# A Nanobody on the Face of a Four-Helix Bundle

The surface covered by this nanobody lay along the helices of its target, a bacterial four-helix bundle protein. It combined a tryptophan and a patch of aliphatic side chains with neighbouring charged and polar groups. All structures and effects on binding described here were computed, and none was tested by experiment.

Target sequence: MNLMANYKNLIAWQKAHKLALLIYKLTESFPRHEQFALTTQLRRAVLSIPTNIVEGYNRKSKKEFVHFIDIALGSVAEVEYLLEFSVDLGYINEADIKESKMLIVEVGKLLWSIQKSQLQP

Starting nanobody sequence: QVQLVESGGGLVQAGDSLRLSCAASGRTYSAIEMGWFRQAPGKERERVASILSIGDITDYADSVKGRFTISRDNAKRTLYLQMNTLKPEDTAVYYCAARFAGEGPYWGQGTQVTVSS

Folding the sequences together gives this model.
């Protein structure tokens, strides 16, 4: 049995992984002076999304699972902001981030759907 | 500290519209999710509408779809609920809620909405 392959069947993970690859590609064109600033921050935030999905997937308790999904959602929001900020700075344009923005919303919807089935008022 | 204060409730007739506001202070600007819940006398608190900061994605309880609209204004730090075509069964105390990644929810004190037939 290959336990690592099980999380790869999760659509939320697949979309988050794709987003991470896109963000790494996009940030290759960022100015060199951002190497240890915005570039690092954006790459850290986007990698946190699939990482926390995997962490939550491997937990036994519902509370821990929801906790990691919450962290992943927070990282999606951070990526959304940092991409918009990168456009405002002129490092990339709206056309360059179209696919990334679609994935951000899609991952957000998927993670939120998972979390809502776990949470009650 | 997170503080949420609801306003805009009142007594209205069936078919009327009403707009609720939730003034937010403290950390609510960075909330991952905000929403409206309601509690009628003798019933459990139920979700009415939610909005996710990511893409302003919204979700509604079936009983209010097409009649209620949730929205937010980050500049004013305010969450809104536009309630159209009100029915007597919408009568309840309405609560604003906010949560952060890994933290929450935080609740306001509520505002009464009463819909007479």
């Amino acid at each position: 049995m290959n336990l690592m392959a099980n999380y790869k069947n999760l659509i939320a993970w697949q979309k988050a992984h794709k987003l991470a690859l896109l963000i790494y590609k996009l940030t290759e064109s960022f100015p060199r002076h951002e190497q240890f600033a915005l570039t690092t921050q954006l790459r850290r935030a986007v990698l946190s999304i699939p990482t926390n999905i995997v962490e939550g997937y491997n937990r036994k308790s519902k509370k821990e699972f929801v906790h990691f999904i919450d962290i992943a959602l927070g990282s999606v929001a951070e990526v959304e902001y940092l991409l918009e900020f990168s456009v405002d700075l002129g490092y990339i344009n709206e056309a360059d981030i179209k696919e990334s923005k679609m994935l951000i919303v899609e991952v957000g919807k998927l993670l939120w759907s998972i979390q809502k089935s776990q949470l009650q008022p | 500290q997170v503080q949420l204060v609801e306003s805009g409730g009142g007594l209205v007739q069936a078919g009327d519209s009403l707009r609720l506001s939730c003034a937010a202070s403290g950390r609510t600007y960075s909330a991952i999710e905000m929403g409206w819940f309601r509690q009628a006398p003798g019933k459990e608190r139920e979700r009415v509408a939610s909005i996710l900061s990511i893409g302003d994605i919204t979700d509604y309880a079936d009983s209010v779809k097409g009649r209620f609209t949730i929205s937010r204004d980050n500049a004013k730090r305010t969450l809104y609920l536009q309630m159209n075509t009100l029915k007597p069964e919408d009568t309840a105390v309405y609560y604003c809620a906010a949560r952060f990644a890994g933290e929450g929810p935080y609740w306001g004190q509520g505002t009464q909405v009463t819909v007479s037939s």

Residues were numbered sequentially along each chain, not by an antibody scheme. In the starting model, binder E33 in CDR1 and S50, L52, I57 and D59 in CDR2 gathered around target W112. Binder I32 and I54 rested on the aliphatic patch, while R99 in CDR3 formed a salt bridge with target D70 and a hydrogen bond with target Q115. Each design was compared with the reference, the best design so far, which was initially the starting nanobody.

## Around target W112 and D70

Against the reference, the design combining S50F, I57Y and G102N was predicted to bind far worse. Binder S50 and I57 had both touched target W112, and G102 in CDR3 had made a backbone hydrogen bond to target D70. Three larger side chains may have crowded the interface, but the variant could not be placed reliably, and no single change could be blamed.

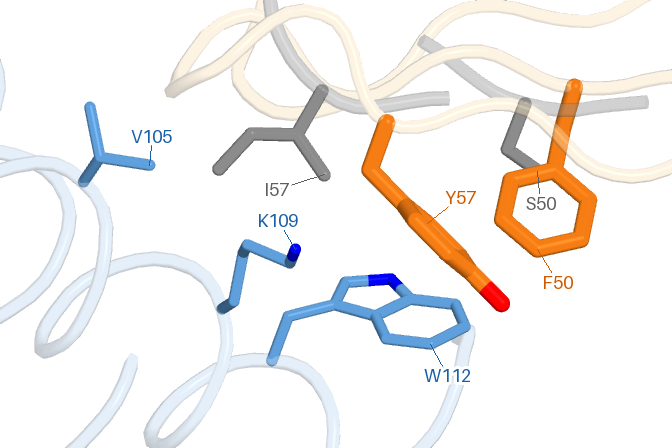
Binder changes I57Y and S50F are shown with target V105, K109 and W112, with old side chains in gray, new ones in orange and target residues in blue. Dashes in these pictures mark polar contacts in a single prediction; only those that persist from model to model count as bonds in the text.

For G102V alone, the computed verdict was a severely impaired binder. No dependable pose showed what became of the hydrogen bond to target D70. Valine branches at its beta carbon, right beside the backbone, and may have restricted the loop shape that presented this bond.

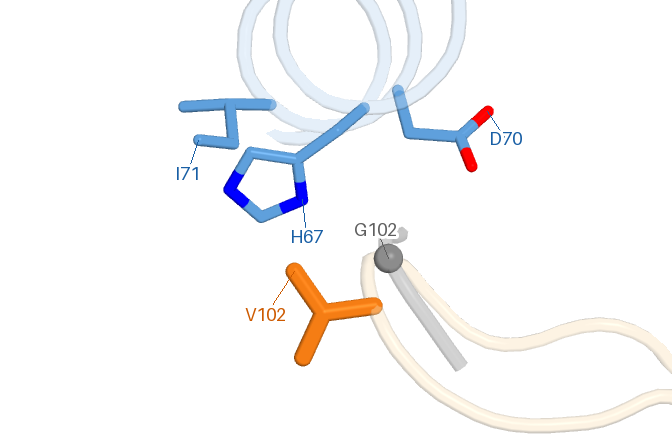
Binder G102V is overlaid on the reference pose beside target H67, D70 and I71.

As a variant of the reference, D59Y was predicted to be a far weaker binder. The tyrosine in CDR2 lay against target W112, as the aspartate had, and binder R47 gained a hydrogen bond to the backbone of target L119. These contacts did not explain the decline, although the lost charge or added bulk may have mattered.

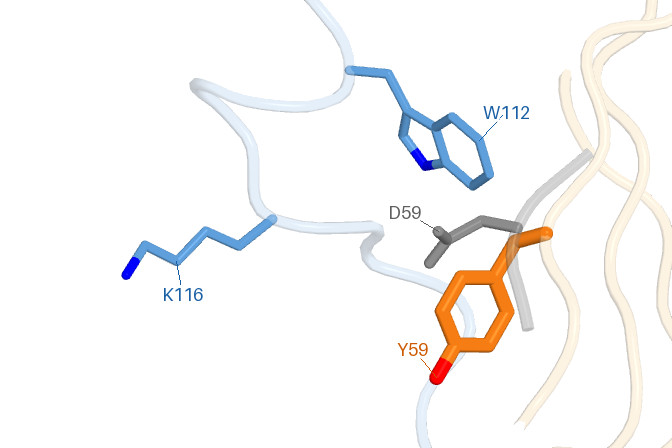
Binder D59Y is shown with target W112 and K116.

The pair I51L and I54N was modelled as far worse than the reference and gave no trustworthy pose. Binder I51 had only grazed target W112, whereas I54 had nestled among target L73, V76, A77, I104 and G108. A polar amide is costly to bury in such surroundings, making I54N the likelier cause, though it was not tested alone.

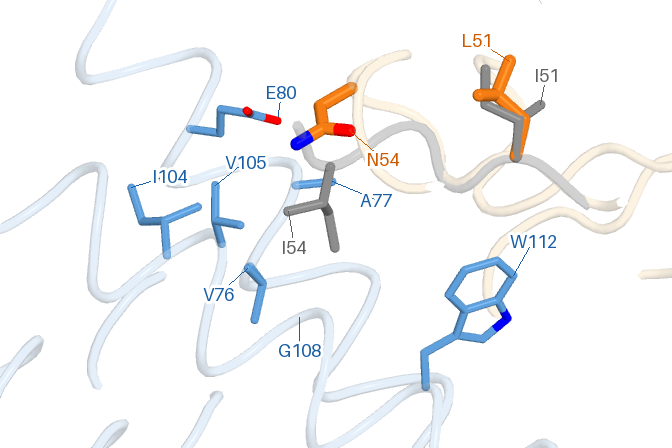
Binder I54N and I51L are overlaid on the reference pose near target V76, A77, I104, G108 and W112.

For E33I with I57Y, the prediction was greatly impaired binding. Binder E33 had both touched and hydrogen-bonded to target W112, and an isoleucine side chain cannot form such a bond. The variant's placement was uncertain, so this loss could not be separated from the effect of the tyrosine.

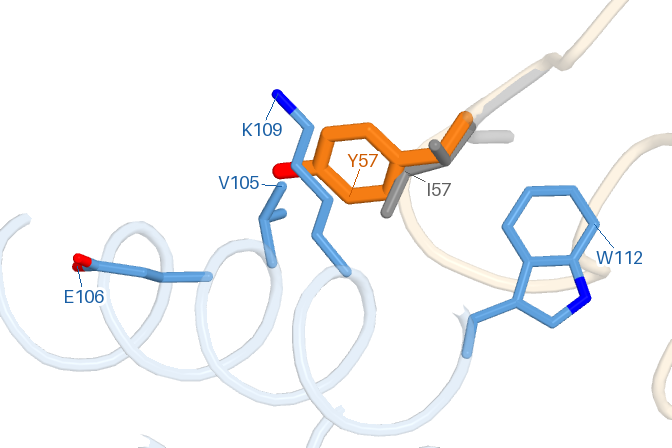
Binder I57Y is overlaid on the reference pose beside target V105, E106, K109 and W112.

On its own, I57Y made a weaker predicted binder than the reference. The tyrosine kept the isoleucine's contacts with target V105, K109 and W112, but binder I54 lost contact with target L73, and binder G55 lost its backbone hydrogen bond to target E80. The ring apparently fitted at the expense of the neighbouring loop. This decline was smaller than in either combination containing I57Y, suggesting that the accompanying changes had also done harm.

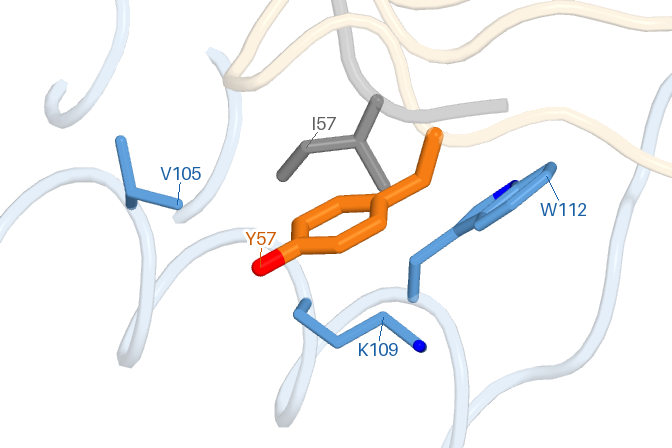
Binder I57Y is shown with target V105, K109 and W112.

## The aliphatic patch and the CDR2 loop

Relative to the reference, S50R, S53G and G55Q together were computed to be far worse. Binder S50 had met target W112, S53 had brushed target A77 and E80, and G55 had bonded to that glutamate through its backbone. No reliable complex emerged. Adding long side chains and relocating a glycine could have altered both the fit and the flexibility of CDR2.

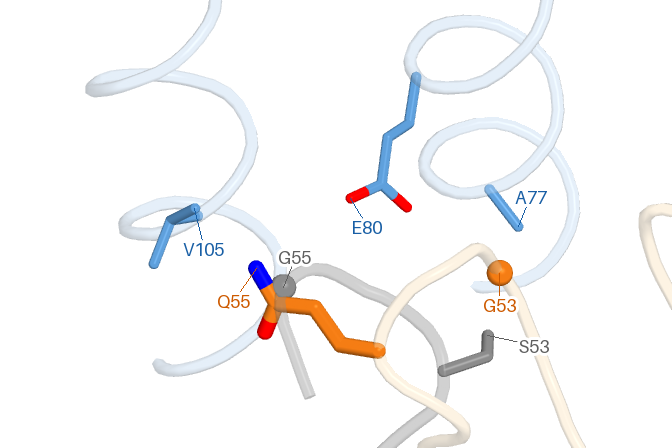
Binder G55Q and S53G are shown with target A77, E80 and V105.

The verdict on I54F, R99K and G102Y was a large predicted loss of binding, again without a credible pose. Phenylalanine may have been too broad for the aliphatic site of binder I54. In CDR3, lysine kept the charge of R99 but offered fewer hydrogen-bonding options toward target D70 and Q115, while tyrosine added a large ring. Their separate effects remained unknown.

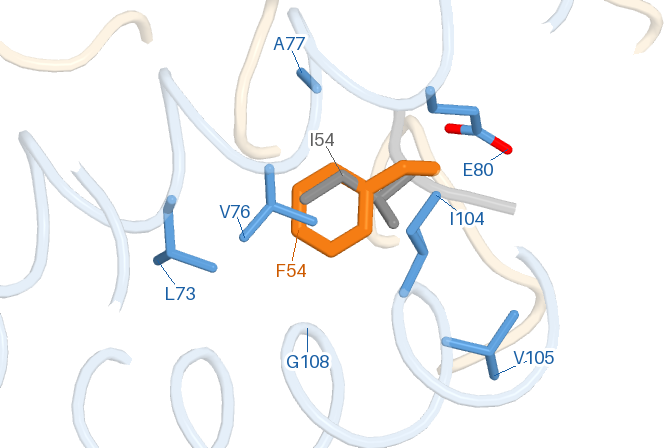
Binder I54F is shown with target L73, V76, A77, I104 and G108.

The I32L variant was expected to bind the target more strongly, and it became the reference. This CDR1 residue leaned on target L73 both before and after the change. With no new partner to explain the gain, one possibility was that leucine, equal in size but branched farther from the backbone, fitted more comfortably.

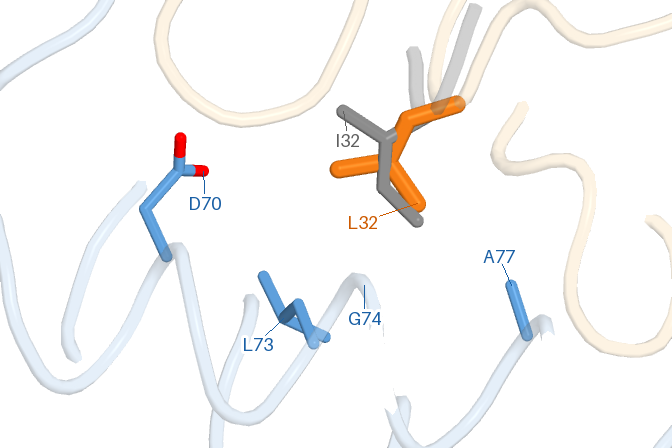
Binder I32L is shown with target D70, L73, G74 and A77.

Against this new reference, L52F with T58V was predicted to be worse. Binder F52 kept the leucine's contact with target W112 and also reached target L73, while V58 gave up the threonine's faint contact with the tryptophan. Binder E33 gained a hydrogen bond to the backbone of target Q118, but binder S50, I54 and G55 lost their respective contacts with target W112, L73 and E80. As with I57Y, an aromatic ring may have displaced its neighbours, although T58V could have contributed.

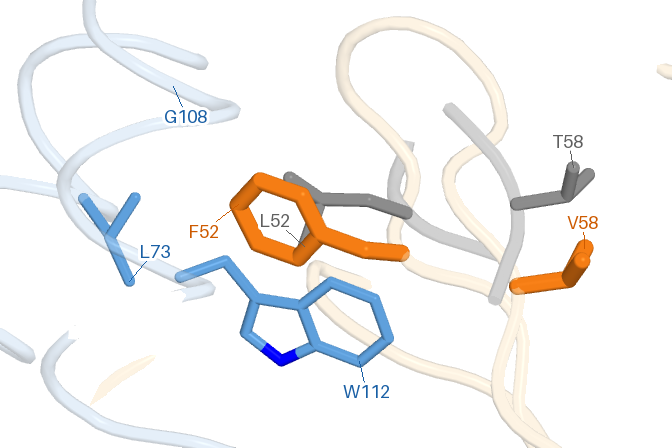
Binder L52F and T58V are shown with target L73, G108 and W112.

For I57L, the computed verdict was an improved binder, and the change joined I32L in the reference. Leucine touched target V105, K109 and W112, just as isoleucine and tyrosine had. Since all three shared these partners, shape probably mattered: leucine offered a different hydrophobic contour without the tyrosine's bulk.

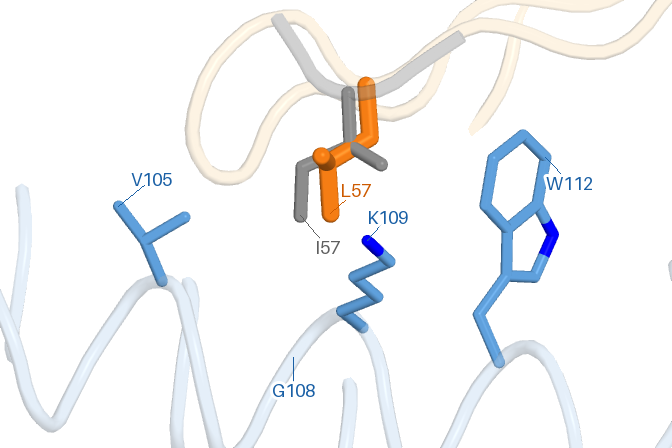
Binder I57L is shown with target V105, G108, K109 and W112.

As a variant of that reference, L52I was predicted to be a weaker binder. The isoleucine stayed on target W112 and added a contact with target L73, so the contacts alone did not account for the result. Both replacements at binder position 52 had reached this extra partner in designs that fared worse, suggesting that leucine's fit mattered more.

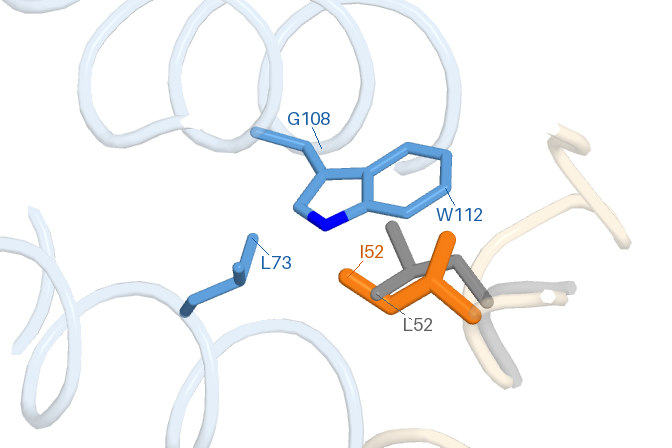
Binder L52I is shown with target L73, G108 and W112.

Compared with the reference, S53I was modelled as binding worse. Like serine, the isoleucine only skimmed target A77 and E80. Elsewhere, binder D59 gained a salt bridge with target K116, binder E33 lost a hydrogen bond to target S117, and binder E33 and F37 parted from target L119. A hydrophobic side chain may have offered little where it had so little to cover.

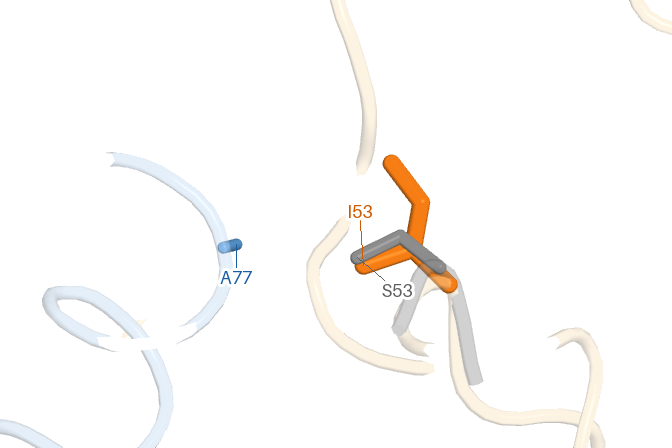
Binder S53I is shown with target A77.

## CDR3 and the outer edge of CDR1

For A31I, G55A and G102L together, the prediction was improved binding, and all three were carried forward. Binder position 31 had no consistent target contact before or after, and A55 preserved the backbone hydrogen bond to target E80. Binder L102 kept its backbone bond to target D70 and added packing against target H67, D70 and I71. This packing was a plausible source of the gain, though no design isolated it. Unlike the valine tried earlier, leucine branches away from the backbone and may have reached the helix without straining the loop.

Binder D59 also gained packing and a salt bridge with target K116, while binder E33 and F37 lost the same contacts as with S53I. Those losses therefore did not by themselves decide an outcome.

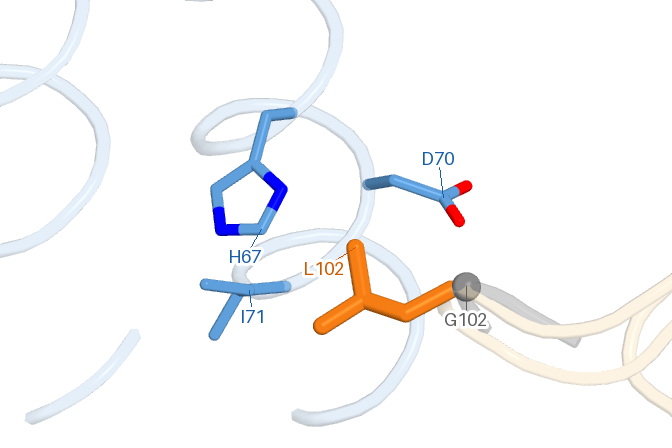
Binder G102L is shown with target H67, D70 and I71.

The S30N variant was predicted to bind about as well as the reference, which stayed unchanged. Neither serine nor asparagine at this CDR1 position made lasting contact with the target, consistent with a neutral exchange of small polar residues.

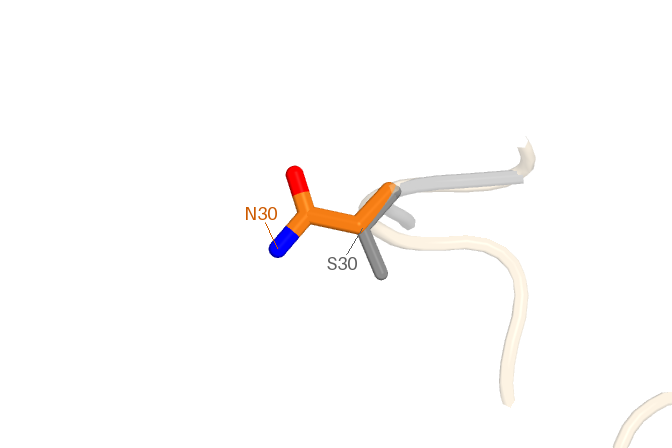
Binder S30N is shown with no target residue close enough to be drawn.

Against the same reference, S30N with A101V was computed to bind better, and both changes were kept. Binder N30 again stayed clear of the target, and its neutral result alone pointed to A101V in CDR3. Alanine had lightly touched target D70 and G74, and valine also grazed target I71. Binder D59 lost its packing on target K116 but retained the salt bridge. A little more hydrophobic coverage may have helped, though such faint contacts offered only a tentative explanation.

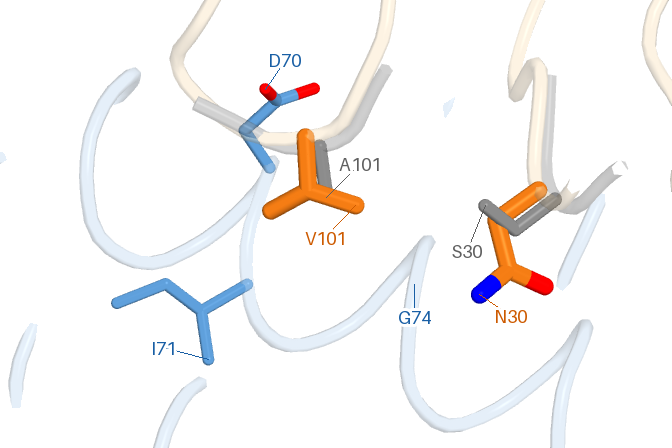
Binder A101V and S30N are shown with target D70, I71 and G74.

## The interface as a whole

The best design carried S30N, A31I, I32L, G55A, I57L, A101V and G102L. It was predicted to bind far better than the starting nanobody, and its interface was modelled with confidence.

Final nanobody sequence: QVQLVESGGGLVQAGDSLRLSCAASGRTYNILEMGWFRQAPGKERERVASILSIADLTDYADSVKGRFTISRDNAKRTLYLQMNTLKPEDTAVYYCAARFVLEGPYWGQGTQVTVSS

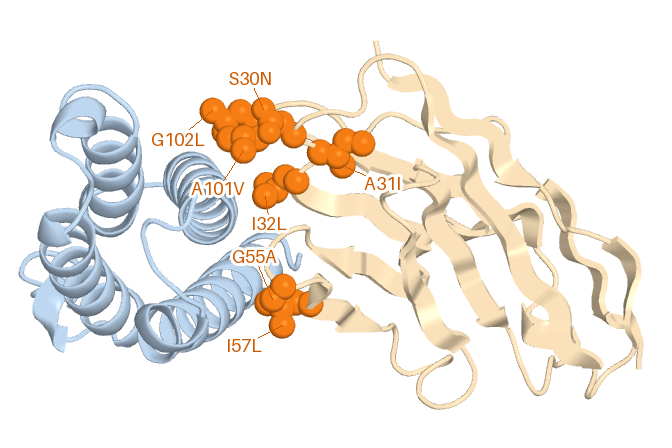
The whole final complex is shown with the target in pale blue, the binder in pale orange and side chains that differ from the start as orange spheres.

The predictions favored aliphatic side chains of particular shapes: binder L32 on target L73, binder I54 on the aliphatic patch, and binder L52 and L57 against target W112, alongside binder E33 and S50. The favored CDR3 carried V101 and L102 near target D70 and I71, although both arrived with other changes. Polar links completed the interface, joining binder R99 to target D70 and Q115, binder D59 to target K116, and binder positions 55 and 102, through backbone hydrogen bonds, to target E80 and D70.

In the binder, the predictions disfavored tyrosine at 57 or 59, isoleucine at 52 or 53, and valine at 102. Less certainly, combined changes argued against large residues at 50, phenylalanine at 52, and polar or aromatic residues at 54. Overall, the models favored modest adjustments of hydrophobic shape that preserved the main polar links, and an extra contact alone was no assurance of better predicted binding.